# Nanobody mutations against L-rhamnose mutarotase

The target is L-rhamnose mutarotase, a sugar-processing enzyme from a bacterium of the Terrabacteria group.

Target sequence: MTRVCFQLRIDPDRLDEYRHRHAAVWPEMLRELEASGRRNYSLFLRPDGLLIGYYETDSATASDAHLAQSRVAAIWEEYMADLFVGRSGRADQAAITLEEVFHLEDQLAELDQHHPHAGTTPPLDDSDPNEGER

The binder is a 120-residue nanobody, numbered sequentially rather than by an antibody scheme.

Starting sequence: QVQLQESGGGLVQAGGSLRLSCAASGSFDGLLYAGWYRQAPGKQRELVAAIYGGGTISYANSVKGRFTISRDNAANTVYLQMNSLKPEDTAVYYCNVYLPVTEASLDEYWGQGTQVTVSS

This is the structural model for those sequences.
């Protein structure tokens, strides 16, 4: 399982339109995202137009290949294109992938392996699937 | 509901030209996509040319430089200009259109097809 985080730039004068188009994304597009293997997919929008996307997948390469060949995804990307700064190419191809620098559960697991004696407590129970956020 | 009617097909000699038209019974307001597909006997339907709502155009490699897709929004019509036709272009040509609906679902429409036959 791979965590993917990326950024894009939305025209700051078009943020309300961006929110409107995402309020009820086409069911056909939702199904394509699911079929591509993306899970826990969220988009976060900063007031100055910075867009942060996060999702989880078993293979980013397979997910990208599925969407690159999807007619529905191509139509969606063209539909959205007028809202992005730069306006060249598909937005999913202009995204900048961000480096993961911290994951809490990875470091907690490392502590349990290297400090089994320090406190001798059961590992923290992570019953919440909200990963990647503190 | 929108209905699509293709026209302009027929028999033409190799090297000739045809212009296909796909006329809609309703408005292309908010047109997201229009595409021409073709299907030869015993083969799967394949994309020939597409034009997106924002004006981006794509072509199959086999037709680049010979075919041109265009649209006339006032006439609610999409065209495929086919030049330098070859026998391998022989197929039934279909028009495909996507329009948005309120509440975020795509309306997909297909025409019934028009036959193009290119003789050698």
């Amino acid at each position: 399982m791979t965590r993917v985080c990326f950024q894009l730039r939305i025209d700051p004068d078009r943020l309300d339109e961006y929110r409107h188009r995402h309020a009820a994304v086409w069911p056909e597009m939702l199904r394509e995202l699911e079929a591509s293997g993306r899970r826990n997919y969220s988009l976060f929008l900063r007031p100055d137009g910075l867009l942060i996307g996060y999702y989880e997948t078993d293979s980013a390469t397979a997910s990208d290949a599925h969407l690159a060949q999807s007619r529905v995804a191509a139509i969606w990307e063209e539909y959205m294109a007028d809202l992005f700064v730069g306006r060249s190419g598909r937005a999913d191809q202009a995204a900048i992938t961000l480096e993961e620098v911290f994951h809490l559960e990875d470091q907690l697991a490392e502590l349990d392996q290297h400090h089994p004696h320090a406190g001798t407590t059961p590992p923290l129970d992570d019953s919440d699937p909200n990963e990647g956020e503190r | 509901q929108v209905q699509l009617q293709e026209s302009g097909g027929g028999l033409v000699q190799a090297g000739g030209s045809l212009r296909l038209s796909c006329a809609a019974s309703g408005s292309f307001d908010g047109l997201l996509y229009a595409g021409w597909y073709r299907q030869a006997p015993g083969k799967q339907r394949e994309l020939v040319a597409a034009i997106y709502g924002g004006g981006t155009i794509s072509y199959a490699n086999s037709v680049k430089g010979r075919f041109t897709i265009s649209r006339d929004n006032a006439a609610n019509t999409v065209y495929l200009q086919m030049n330098s036709l070859k026998p391998e272009d022989t197929a039934v040509y279909y028009c495909n259109v996507y329009l948005p609906v309120t509440e975020a679902s795509l309306d997909e429409y297909w025409g019934q097809g028009t036959q193009v036959t290119v003789s050698s």

The target site comprises loop residues Ala24 and Trp26 and helical residues Pro27, Glu28, Arg71, Val72, Ala74, Ile75, Glu78 and Tyr79. Every structure and binding outcome here is a computational prediction, not a measurement.

Each mutant is built from and compared with the incumbent, the best design so far. All mutations are in the binder, and they come in threes, so individual contributions can only be inferred.

## Y33V, Y98G and L106F

This mutant is predicted to destabilize the complex severely. In the starting design, binder Tyr33 (CDR1) and Tyr98 (CDR3) lie against target Arg71 and Ile75, with Tyr98 also hydrogen-bonding to the arginine. Leu106 (CDR3) meets target Trp26, Glu28 and Val72. The mutant has no reliable binding pose, perhaps because valine and glycine leave gaps while phenylalanine adds bulk.

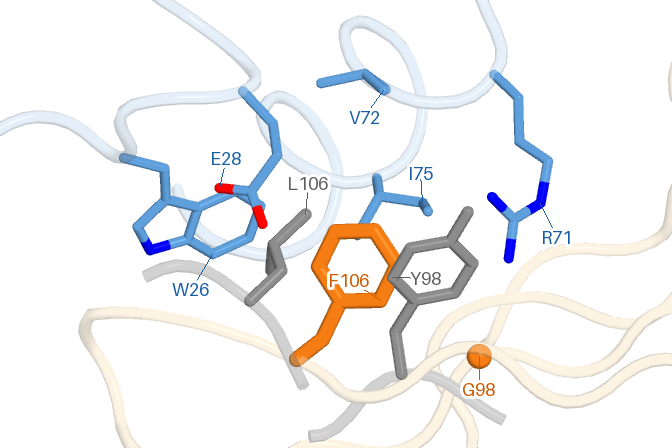
L106F and Y98G near target Trp26, Glu28, Arg71, Val72 and Ile75, with old side chains gray, new ones orange and target residues blue. In every panel, a dashed line is a polar contact in that particular model; the discussion ignores those that don't recur across predictions.

## Y52T, T56S and Y98L

Together these are predicted to destabilize the complex greatly. In the incumbent's CDR2, Tyr52 covers target Ala74, Ile75 and Glu78, and Thr56 hydrogen-bonds to Glu78. The replacements shrink both residues and remove the ring and hydroxyl of Tyr98. Lost surface may explain why no dependable pose emerges.

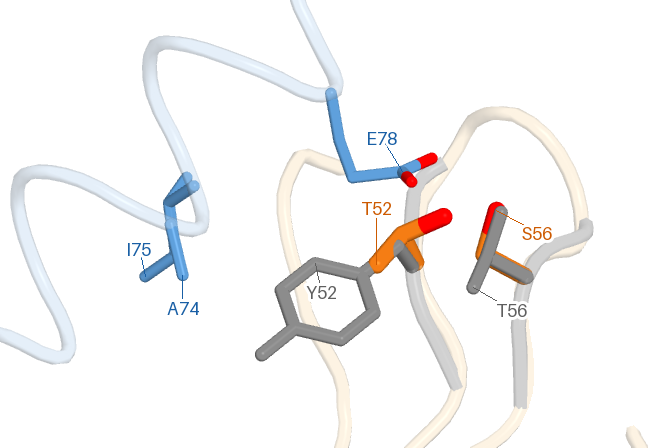
Y52T and T56S overlaid on the earlier pose, with target Ala74, Ile75 and Glu78.

## Y33E, L106E and E108M

Strong destabilization is predicted, and the binder cannot be placed with confidence. E108M removes a CDR3 salt bridge to target Arg71. The new glutamates would bring charge to largely nonpolar contacts, and Glu106 could also repel target Glu28.

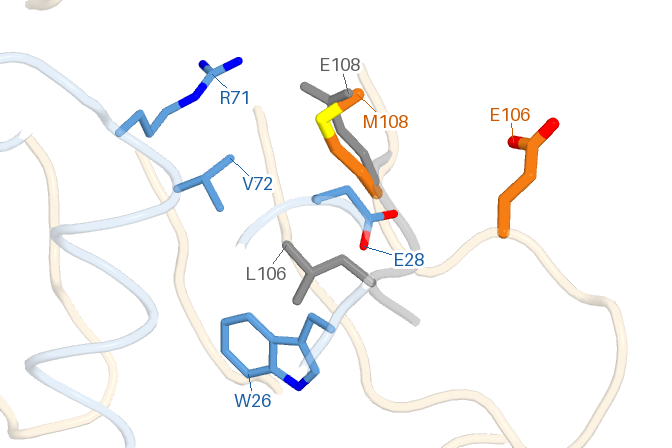
L106E and E108M overlaid on the earlier pose, with target Trp26, Glu28, Arg71 and Val72.

## Y33D, Y98I and A104G

The complex is predicted to be far less stable, with its geometry uncertain. Both tyrosine rings over target Arg71 and Ile75 are gone, as is the CDR3 methyl that touches target Ala24. Aspartate complements arginine in charge, but is probably a poor substitute for a broad aromatic face.

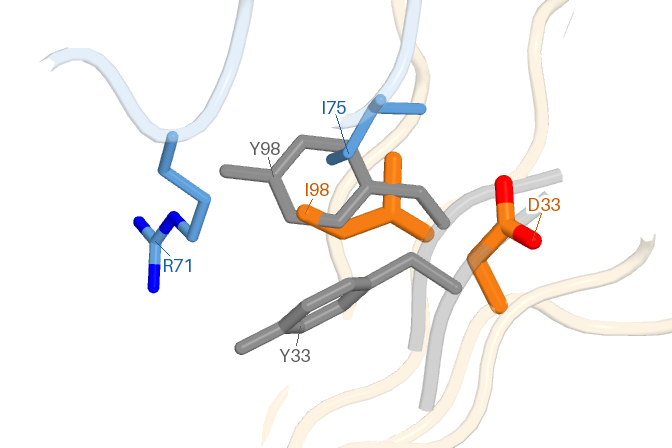
Y98I and Y33D overlaid on the earlier pose, with target Arg71 and Ile75.

## N96A, Y98F and L106V

These mutations are predicted to destabilize the complex sharply. Binder Asn96 (CDR3) and Tyr98 lose the groups that hydrogen-bond to target Arg71, and valine has less reach than leucine toward target Trp26 and Val72. The losses may add up, but without a trustworthy pose the cause stays open.

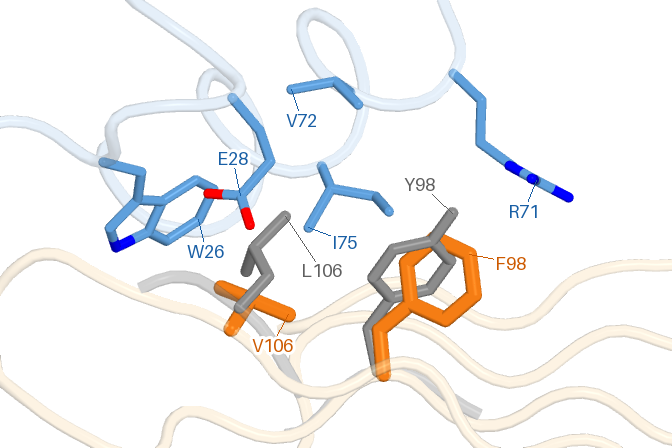
L106V and Y98F overlaid on the earlier pose, with target Trp26, Glu28, Arg71, Val72 and Ile75.

## L32M, Y52F and A104P

This mutant is predicted to stabilize the complex and becomes the incumbent. Met32 (CDR1) keeps the leucine's contacts with target Trp26 and Tyr79. Phe52 still covers target Ala74, Ile75 and Glu78, suggesting that the hydroxyl is dispensable. Pro104 retains target Ala24 and also reaches Pro27, so added contact or a stiffer CDR3 may contribute.

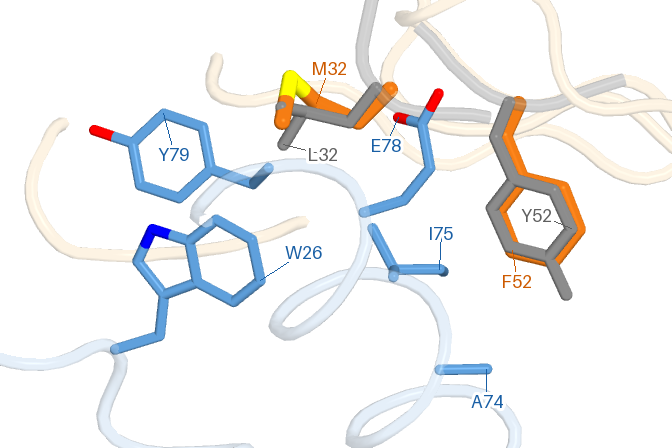
Y52F and L32M with target Trp26, Ala74, Ile75, Glu78 and Tyr79.

## F52R, P104V and L106I

A large loss of stability is predicted, and no convincing pose is found. Arginine puts a charge where binder Phe52 covers target Ala74 and Ile75. Valine gives up the proline's backbone constraint beside target Ala24 and Pro27, and isoleucine branches earlier than Leu106, possibly fitting less well against target Trp26 and Ile75.

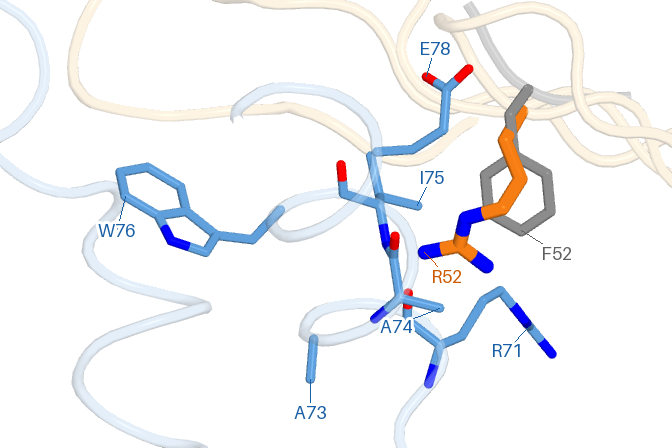
F52R overlaid on the earlier pose, with target Arg71, Ala74, Ile75 and Glu78 among the residues drawn.

## I57T, S58D and P100L

Predicted to stabilize the complex, these three mutations are carried forward. CDR2 positions 57 and 58 make no lasting target contact before or after. In CDR3, Leu100 reaches target Trp26, which the proline does not, and this nonpolar contact is a plausible source of the gain.

Binder Pro104 also meets Trp26. Around target Arg71, Tyr33 gains a hydrogen bond, while the Asn96 hydrogen bond, the Glu108 salt bridge and the packing of framework Tyr37 disappear.

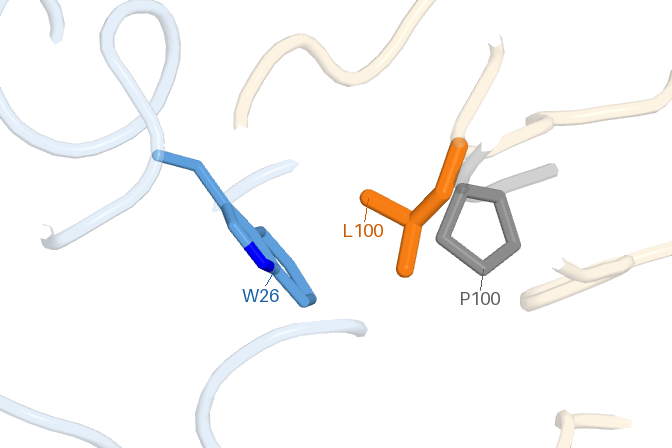
P100L with target Trp26.

## F52L, G53A and L100V

This combination is predicted to destabilize the complex considerably. Leu52 keeps target Ala74 and Glu78 but loses Ile75. Ala53, like the glycine, only grazes Glu78, and Val100 still meets target Trp26.

Binder Met32 shifts from Trp26 to Ile75, and Ser105 loses its hydrogen bond to target Glu28. Asn96 and Glu108 regain their bonds to target Arg71, which apparently cannot compensate.

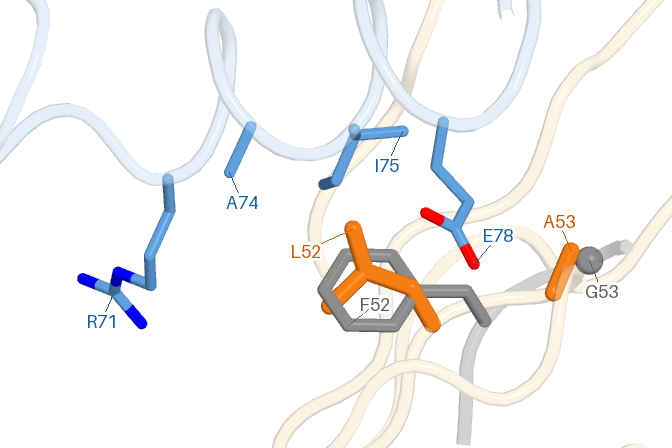
F52L and G53A with target Arg71, Ala74, Ile75 and Glu78.

## D29S, E103D and D107T

The mutant is predicted to stabilize the complex, making it the new incumbent. Binder positions 29 (CDR1) and 103 (CDR3) have no persistent target contact in either form. Asp107 (CDR3) sits near target Glu28, and neutral threonine removes that pairing of negative charges without adding a contact. Reduced repulsion may account for the gain, even though Pro104 loses its packing against target Trp26.

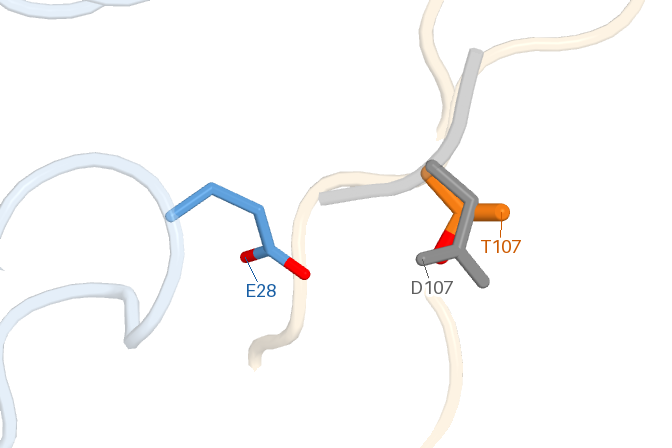
D107T with target Glu28.

## F52W, G53S and L106F

The prediction is heavy destabilization, with no well-defined pose. All three side chains grow: position 52 over target Ala74 and Ile75, position 53 beside Glu78, and position 106 against Trp26, Val72 and Ile75. Crowding is a reasonable guess, since the changes at 52 and 106 stay hydrophobic.

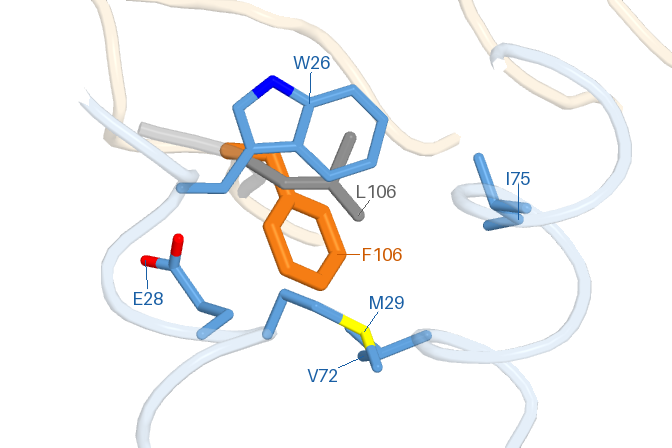
L106F overlaid on the earlier pose, with target Trp26, Glu28, Met29, Val72 and Ile75.

## G54Q, N96R and L100G

These mutations are predicted to leave the complex much less stable. Gln54 (CDR2) keeps the glycine's backbone hydrogen bond to target Glu78 and adds bonds to target Asp82 and the Tyr79 backbone. However, Arg96 places a positive charge near target Arg71, binder Tyr37 loses its hydrogen bond there, and Gly100 gives up target Trp26. Repulsion and lost packing seem to outweigh the new bonds.

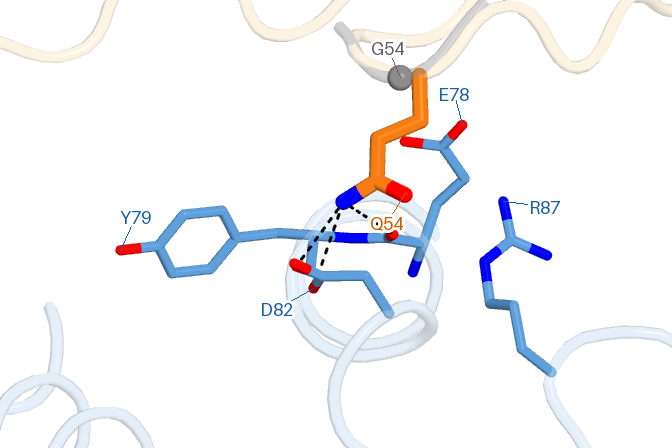
G54Q with target Glu78, Tyr79, Asp82 and Arg87.

## M32L, V101S and P104T

Predicted stability is essentially unchanged, so the incumbent stays. Leu32 keeps target Trp26 and Tyr79 and adds Ile75. Binder position 101 remains out of regular contact, and Thr104, like the proline at this stage, only brushes target Ala24, Trp26 and Pro27. Neither Met32 nor Pro104 appears essential in this background.

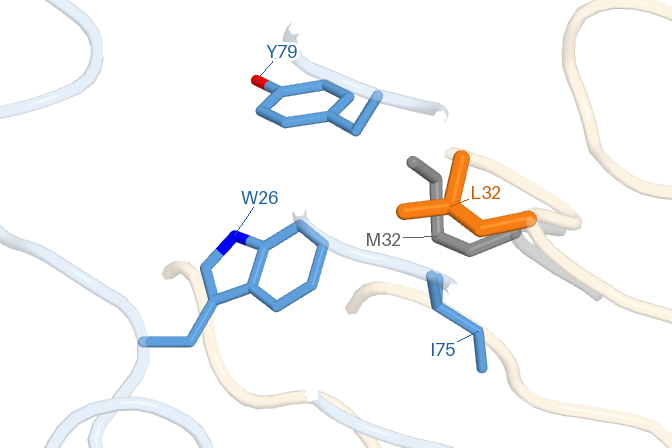
M32L with target Trp26, Ile75 and Tyr79.

## G53F, G55D and Y98I

This mutant is predicted to destabilize the complex markedly. Phe53 reaches target Tyr79, and Ile98 retains target Arg71 and Ile75. But Asp55 loses the glycine's backbone hydrogen bond to target Glu78, and Thr56 loses its own, suggesting a disturbed CDR2 turn.

Binder Tyr33 stops hydrogen-bonding to Arg71 as Asn96 resumes. Leu106 trades target Val72 for Glu28, and Pro104 settles against target Ala24.

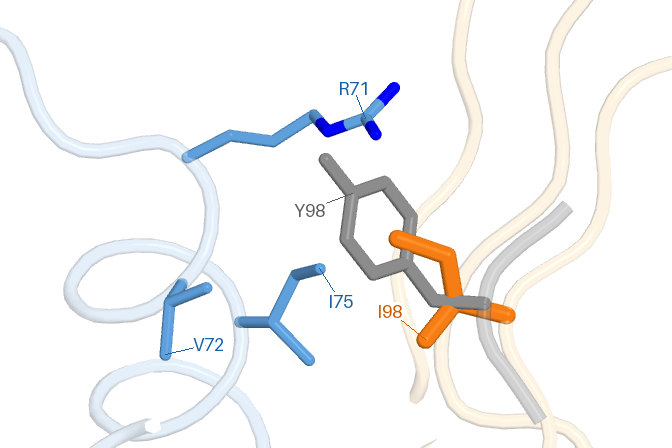
Y98I with target Arg71, Val72 and Ile75.

## T56R, Y98F and S105A

The set is predicted to destabilize the complex and is not kept. Arg56 forms a salt bridge with target Glu78 but approaches target Arg90, and the backbone bonds from binder positions 54 to 56 to Glu78 vanish. Ala105 cannot make the serine's hydrogen bond to target Glu28.

Phe98 preserves contact with target Arg71 and Ile75, though Tyr33 loses its bond to the arginine. Renewed Arg71 bonds from Asn96 and Glu108, and Pro104 contact with target Trp26, seem insufficient to offset these losses.

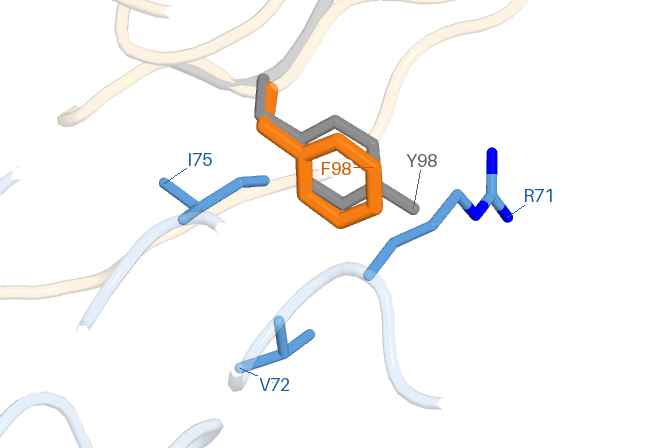
Y98F with target Arg71, Val72 and Ile75.

## The final design

The best design is the D29S, E103D and D107T mutant, which also inherits L32M, Y52F, A104P, I57T, S58D and P100L. It is predicted to form a far more stable complex than the starting nanobody, with a confidently modelled interface.

Final sequence: QVQLQESGGGLVQAGGSLRLSCAASGSFSGLMYAGWYRQAPGKQRELVAAIFGGGTTDYANSVKGRFTISRDNAANTVYLQMNSLKPEDTAVYYCNVYLLVTDPSLTEYWGQGTQVTVSS

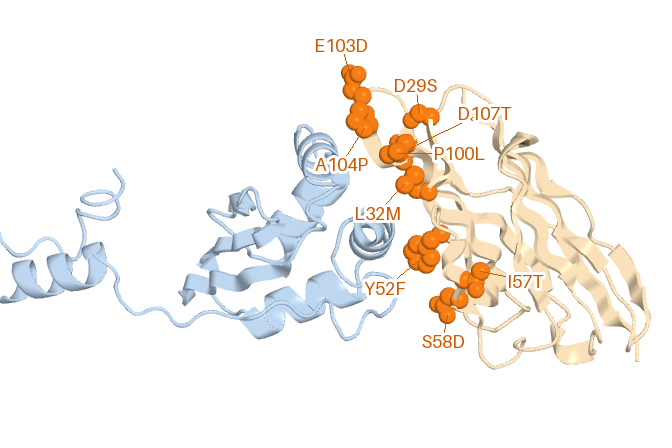
The final complex, with the target pale blue, the binder pale orange and side chains that differ from the start as orange spheres.

## What this target wants

The predictions favor nonpolar coverage of target Trp26 and Ile75. Methionine or leucine at binder position 32, with leucines at 100 and 106, surrounds Trp26. Phe52 covers Ala74 and Ile75, while Tyr33 and Tyr98 lie across Ile75 and Arg71. Every mutant altering 33, 98 or 106, or replacing Phe52, fares worse, although none isolates a single position.

The favored polar contacts come from neutral groups. Binder Tyr33 and Tyr37 hydrogen-bond to target Arg71. The Gly54, Gly55 and Thr56 backbone holds target Glu78, aided by the threonine side chain. Ser105 and the Leu106 backbone engage target Glu28.

The predictions argue against enlarging the CDR2 glycines, resizing Phe52 or Leu106, and placing like charges near target Glu28, Arg71 or Arg90. An extra salt bridge or hydrogen bond does not appear to repay the loss of established packing and backbone contacts.